# A minibinder against SinR

The target is the HTH-type transcriptional regulator SinR.

Target sequence: MPKNQSNYKQLFSHNLRRLRESKNISQENLANLAGLHRTYVSSVERGERNISIDSMEKLANALNVDIRELLDPKLLKE

Starting binder: SWGMSPEHRENIERFLEGFARMVERGQVSPSGAELLVLAIRNVLRNMRQAGALTEEVEREAEQLIEELRKNPRDPEILRRAIQFLRRVLSQ

Structure prediction before any mutation:
Amino acid sequence: MPKNQSNYKQLFSHNLRRLRESKNISQENLANLAGLHRTYVSSVERGERNISIDSMEKLANALNVDIRELLDPKLLKE
Amino acid sequence: SWGMSPEHRENIERFLEGFARMVERGQVSPSGAELLVLAIRNVLRNMRQAGALTEEVEREAEQLIEELRKNPRDPEILRRAIQFLRRVLSQ
Repeated sequence: MPKNQSNYKQLFSHNLRRLRESKNISQENLANLAGLHRTYVSSVERGERNISIDSMEKLANALNVDIRELLDPKLLKE
Repeated sequence: SWGMSPEHRENIERFLEGFARMVERGQVSPSGAELLVLAIRNVLRNMRQAGALTEEVEREAEQLIEELRKNPRDPEILRRAIQFLRRVLSQ
């Protein structure tokens, strides 16, 4: 089986936007809760920025979700 | 301070100031109470990770979360949650 070409940057971006929108949270409020700059969150959601593991944890905590939900390729089907 | 980075503390305080202004204007968003619940849980998680979370603070936070969910548009409950967060962040 060929190595699965996974763009985790794009997957994370999609899952982040979906979870944020499902909780009715603005990018500004998410950034403030996570202790990140709004433009950083905005660029991550657009898939334009590599995200550090520390920033992934901050975003997961601010959304009150397990970090694995942000990296789960199957989250789209649920 | 109990271990939250100064940048993170400033972000939470900015969020609280904007939220407080909306409460005083009667302009709380439809999800406002849930935003405060998320803020409380985020601060508690940071306090727990830093070893700074006491049983008294945790009990007060859980009571506020319960009240926020029962009375999500009550400005007095919203103000008490904001005051709680400002107090623990100042420690």

Every structure and binding outcome here comes from computation, not from experiment.

## Helix 2 near the target's Asn61

The first variant puts tyrosine in place of the binder's Asn42, which only grazes the target's Leu33, Asn61 and Ala62. Against the starting design, which serves as the reference, the swap is predicted to be deleterious. No reliable complex emerges, perhaps because the ring needs more room than the site offers.

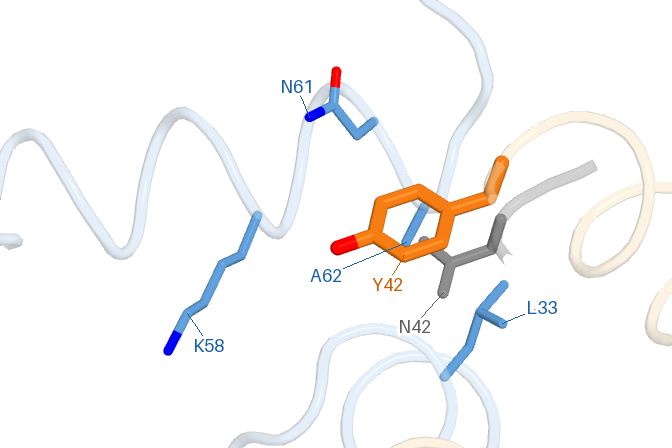
Tyrosine (orange) in place of the binder's Asn42 (gray), with the target's Leu33, Lys58, Asn61 and Ala62 in blue. The close-ups each come from a single predicted structure, whose polar contacts are dashed; a bond that most other predictions lack is treated as absent in the text.

Next comes tryptophan in place of the binder's Arg45, which lies against the target's Asn61 and hydrogen-bonds to its backbone and to the target's Asn64. This is predicted to be deleterious, and the binder's placement becomes uncertain. A rigid indole probably cannot match arginine's reach and multiple hydrogen-bond donors.

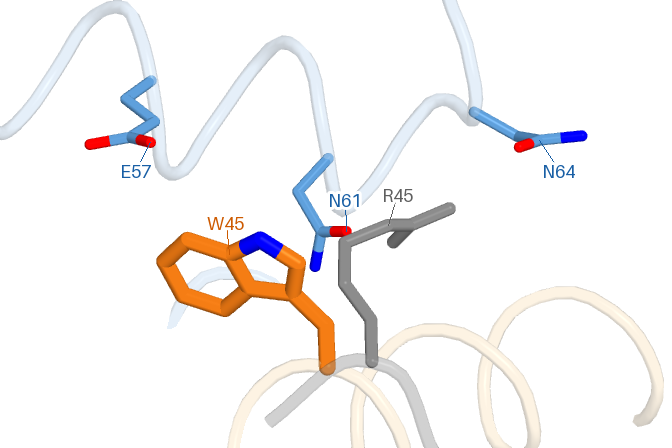
Tryptophan in place of Arg45, near the target's Glu57, Asn61 and Asn64.

One variant combines leucine in place of the binder's Arg41, tryptophan in place of Asn42 and threonine in place of Arg45. Arg41 brushes the target's Asn64, while the other two make the contacts just described. The set is predicted to be deleterious and yields no dependable pose. Bulk at 42 and the loss of Arg45 are both plausible causes, but the swaps cannot be separated.

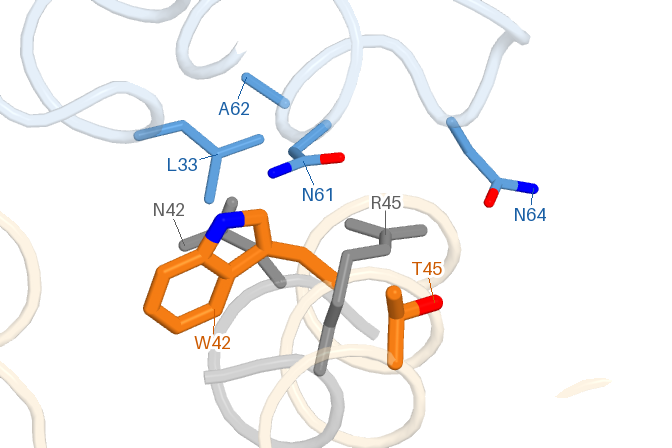
Tryptophan in place of Asn42 and threonine in place of Arg45, with the target's Leu33, Asn61, Ala62 and Asn64.

## Helix 1 and the target's Asn32

Glycine goes in place of the binder's Asn11, which rests against the target's Asn32. The swap is predicted to be strongly beneficial, and this variant becomes the reference. Gly11 keeps only faint contact with that asparagine. Although glycine usually costs helix stability, removing the side chain may let helix 1 settle closer: the binder's Arg14 now hydrogen-bonds to the target's Asn32, and its Phe15 reaches the target's Leu33.

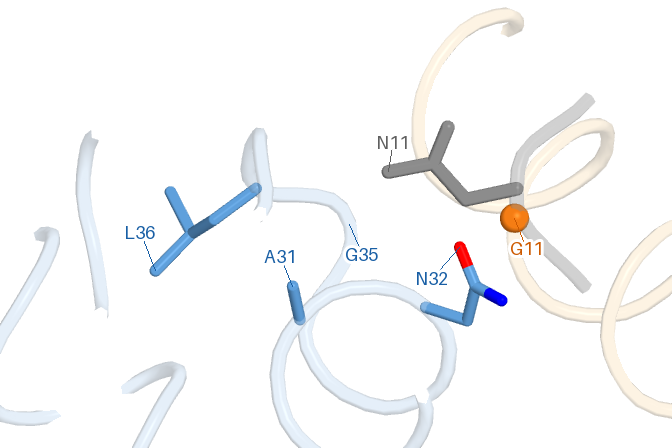
Glycine in place of Asn11, beside the target's Ala31, Asn32, Gly35 and Leu36.

With glutamine in place of the binder's Arg14, the swap falls on that hydrogen-bond partner of the target's Asn32. The effect is predicted to be strongly deleterious. Gln14 hardly reaches the asparagine and the bond is gone, suggesting that arginine's length matters here.

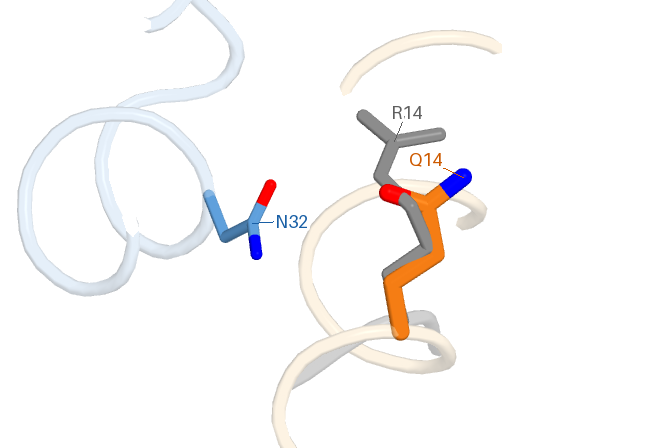
Glutamine in place of Arg14, with the target's Asn32.

## Helix 2 near the target's Ile25 and Leu33

Phenylalanine is tried in place of the binder's Leu38, which sits against the target's Ile25. It is predicted to be highly deleterious. The ring nevertheless touches the target's Lys23, Ile25, Leu33, Ala62, Leu63 and Asn64, and its backbone hydrogen-bonds to the last of these. The binder's Asn42 and Asn46 gain bonds to the target's Asn61, while its Arg45 loses its hold on the target's Asn61 and Asn64. The ring seems to shift helix 2, so broader contact need not mean a better fit.

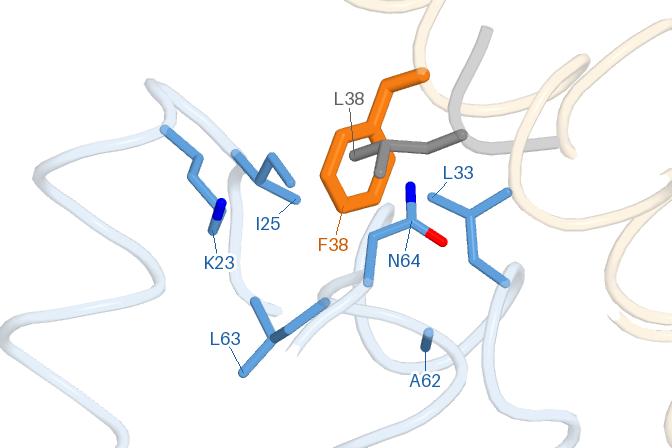
Phenylalanine in place of Leu38, among the target's Lys23, Ile25, Leu33, Ala62, Leu63 and Asn64.

Another variant has aspartate in place of the binder's Ala39, which lightly touches the target's Leu33. Here the swap is predicted to be strongly deleterious, with no trustworthy binding mode. The space may suit only a small side chain, and a carboxylate beside leucine would be poorly solvated.

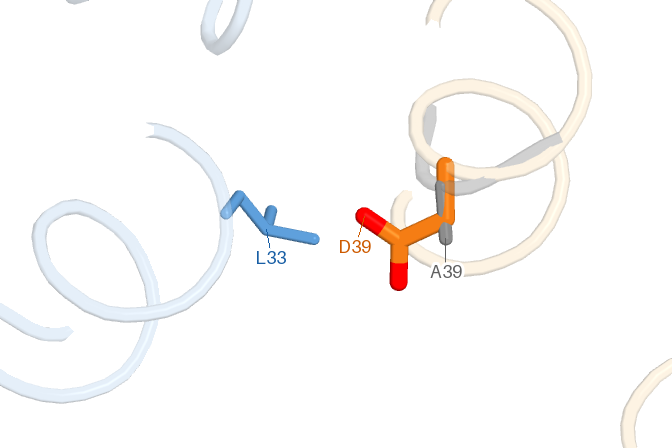
Aspartate in place of Ala39, overlaid on the reference pose near the target's Leu33.

Tryptophan then stands in place of the binder's Leu35, another residue in contact with the target's Ile25. This variant is predicted to be strongly deleterious. Trp35 leans on the target's Asn29 and Leu33 and hydrogen-bonds to the Asn29 backbone. The binder's Leu38 picks up the target's Leu33, and its Arg41 the target's Asn64. However, the binder's Ile12 and Phe15 lose the target's Leu33, and its Arg14 loses the bond to the target's Asn32. The indole apparently crowds out helix 1.

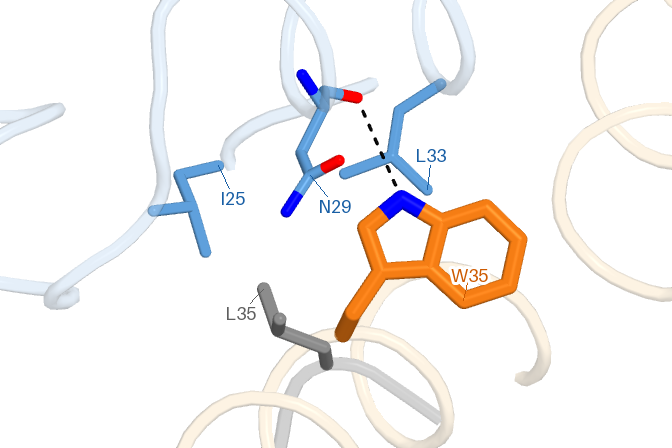
Tryptophan in place of Leu35, with the target's Ile25, Asn29 and Leu33.

## Across both interface helices

Tyrosine in place of the binder's Ile12 changes a side chain that nestles against the target's Leu33. The swap is predicted to be deleterious. Tyr12 keeps that contact, but the binder's Leu38 leaves the target's Ile25, and its Asn42 gains a bond to the backbone of the target's Asn61. The larger ring may nudge the binder out of position, though these contacts do not settle the cause.

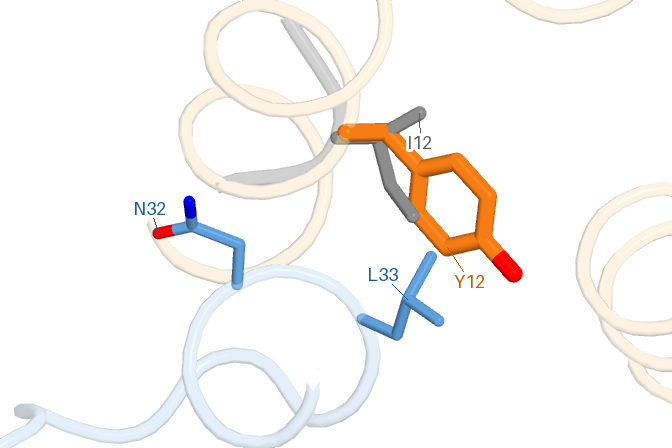
Tyrosine in place of Ile12, next to the target's Asn32 and Leu33.

Three binder swaps come together: asparagine in place of Phe15, lysine in place of Leu35 and glutamate in place of Arg45. Phe15 covers the target's Asn29 and Leu33, Leu35 meets the target's Ile25, and Arg45 holds the target's Asn61 and Asn64. The combination is predicted to be severely deleterious, and no convincing complex forms. Lost aromatic packing and a reversed charge beside a backbone carbonyl could both contribute.

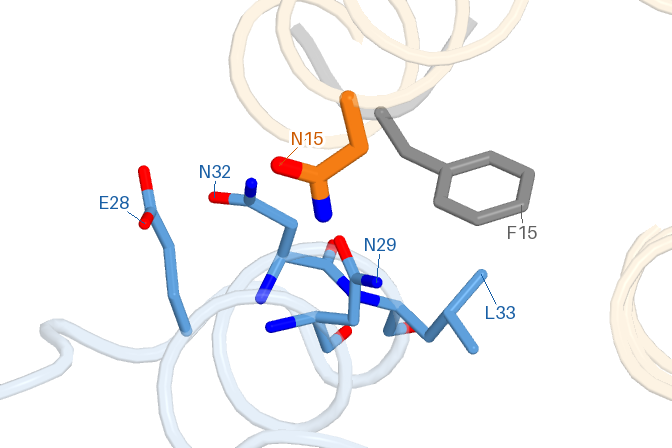
Asparagine in place of Phe15, overlaid on the reference pose with the target's Glu28, Asn29, Asn32 and Leu33.

The next variant has tyrosine in place of the binder's Glu7, asparagine in place of Leu35 and threonine in place of Val57. Glu7 skims the target's Gly35, Leu35 lies on the target's Ile25, and Val57, in helix 3, has no lasting target contact. Together they are predicted to be beneficial, and all three enter the reference. Tyr7 lies across the target's Gly35 and Leu36, Asn35 hydrogen-bonds to the backbone of the target's Asn24, and Thr57 stays clear of the target. The binder's Leu38 moves from the target's Ile25 to its Leu63. Either the ring or the new bond could explain the gain, as neither is tested alone.

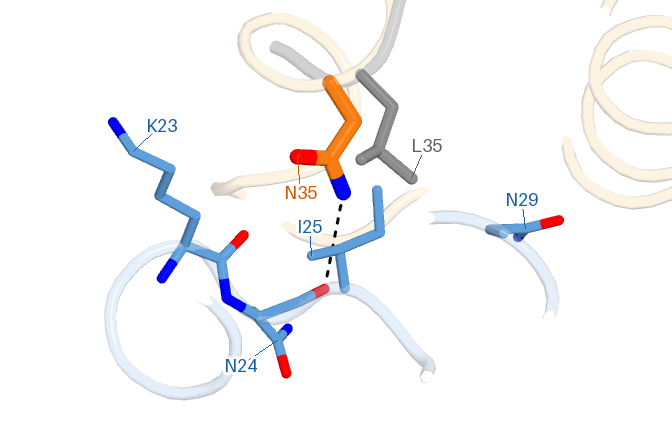
Asparagine in place of Leu35, with the target's Lys23, Asn24, Ile25 and Asn29.

## The periphery

In the binder's helix 4, leucine goes in place of Val88, which makes no consistent contact with the target. The change is predicted to be neutral and is not kept. Leu88 also stays off the interface, which probably explains the result.

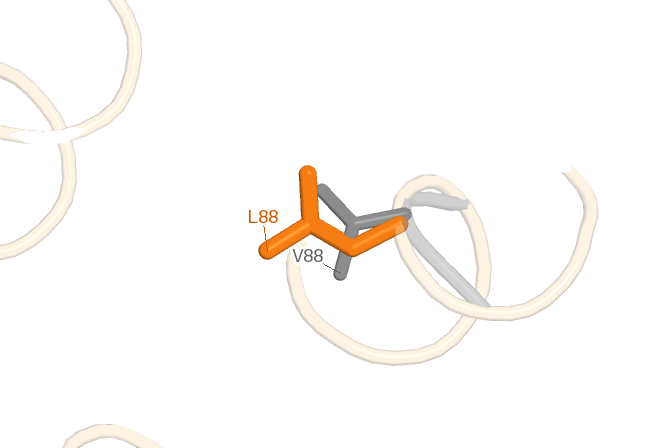
Leucine in place of Val88, with no target residue close enough to draw.

Asparagine in place of the binder's Arg41 alters a residue that just brushes the target's Asn64. This swap is predicted to be neutral, so the reference stands. Asn41 makes the same marginal contact, suggesting that arginine's charge and length add little here.

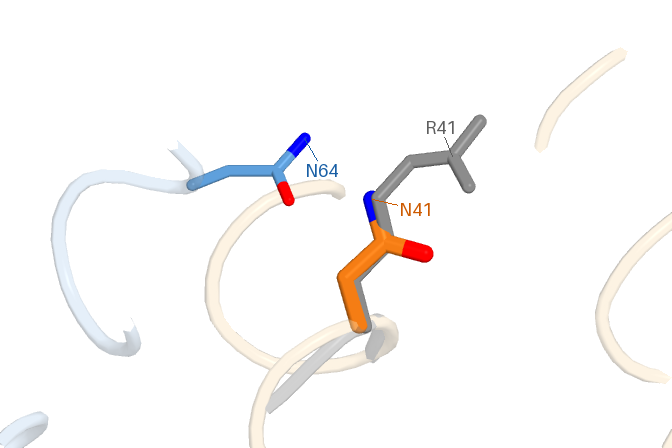
Asparagine in place of Arg41, near the target's Asn64.

## Around the target's Leu33 and Ala62

A variant carries tyrosine in place of the binder's Leu38, phenylalanine in place of Ala39 and valine in place of Asn42. Leu38 rests on the target's Leu63, Ala39 grazes the target's Leu33, and Asn42 loosely meets the target's Leu33, Asn61 and Ala62. The trio is predicted to be strongly deleterious, leaving the pose unresolved. Two adjacent rings may overfill the interface, consistent with the result for phenylalanine at 38.

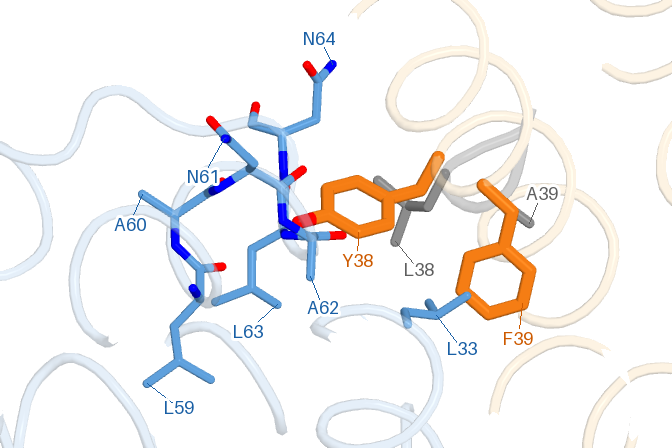
Tyrosine in place of Leu38 and phenylalanine in place of Ala39, overlaid on the reference pose with the target's Leu33 and Leu59 through Asn64.

Glutamate goes in place of the binder's Phe15, whose ring covers the target's Asn29 and Leu33. The result is predicted to be strongly deleterious. Glu15 touches the target's Asn29 and Asn32 and hydrogen-bonds to the latter, but no longer reaches its Leu33. That bond apparently cannot replace the hydrophobic cover.

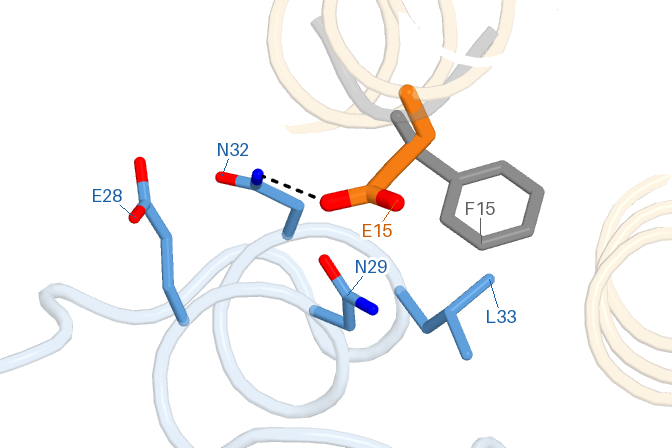
Glutamate in place of Phe15, with the target's Glu28, Asn29, Asn32 and Leu33.

Valine in place of the binder's Asn42 is now tried alone, at the position loosely touching the target's Leu33, Asn61 and Ala62. It is predicted to be beneficial and joins the reference. Val42 fits against the target's Ala62, although the binder's Arg45 gives up its bond to the target's Asn64. A compact nonpolar group seems to suit this spot, which points to the rings as the likelier trouble in the earlier variant containing Val42.

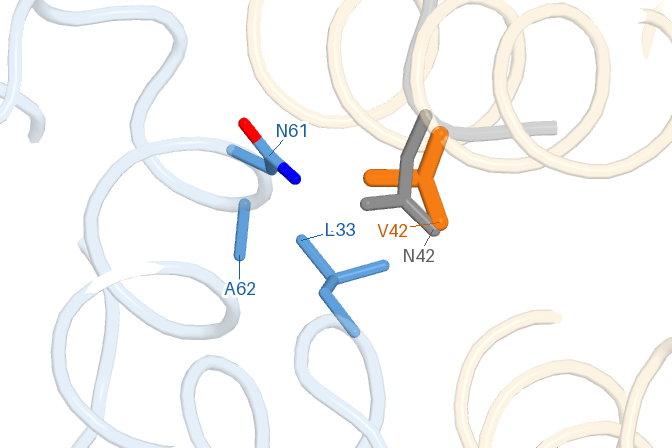
Valine in place of Asn42, with the target's Leu33, Asn61 and Ala62.

## The whole interface

The best design carries Tyr7, Gly11, Asn35, Val42 and Thr57. It is predicted to be a large improvement on the start, with a confidently modelled interface.

Final binder: SWGMSPYHREGIERFLEGFARMVERGQVSPSGAENLVLAIRVVLRNMRQAGALTEETEREAEQLIEELRKNPRDPEILRRAIQFLRRVLSQ

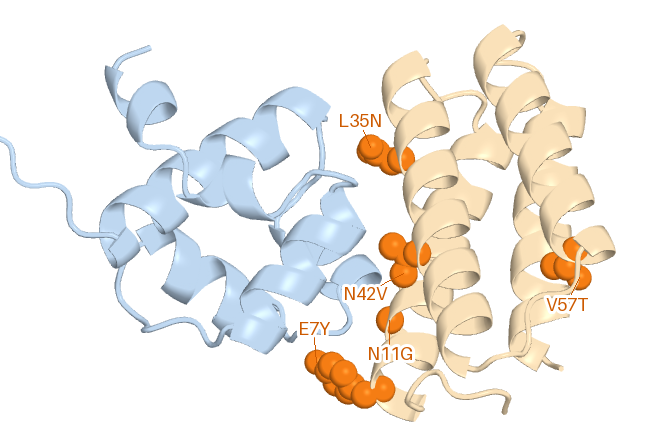
The final complex, with the target pale blue, the binder pale orange and the changed side chains as orange spheres.

On the binder's helix 1, the predictions favor glycine at 11, a long hydrogen-bond donor at 14 for the target's Asn32, and hydrophobic Ile12 and Phe15 over the target's Leu33. The binder's His8, never varied, bonds to the backbone of that leucine.

On helix 2, they favor leucine at 38 against the target's Leu63 and Asn64, alanine at 39, valine at 42 against the target's Ala62, and arginine at 45 reaching the backbone of the target's Asn61. The binder's Ser31 and Asn35 both bond to the target's Asn24, though Asn35, like Tyr7, has support only as part of a combination. Binder positions 41 and 88 tolerate the single swaps tried.

The predictions disfavor aromatic rings at binder positions 12, 35, 38, 42 and 45, acidic groups at 15 and 39, and glutamine at 14. Snug, modestly sized side chains along helix 2 fare better than bulky ones that displace existing contacts.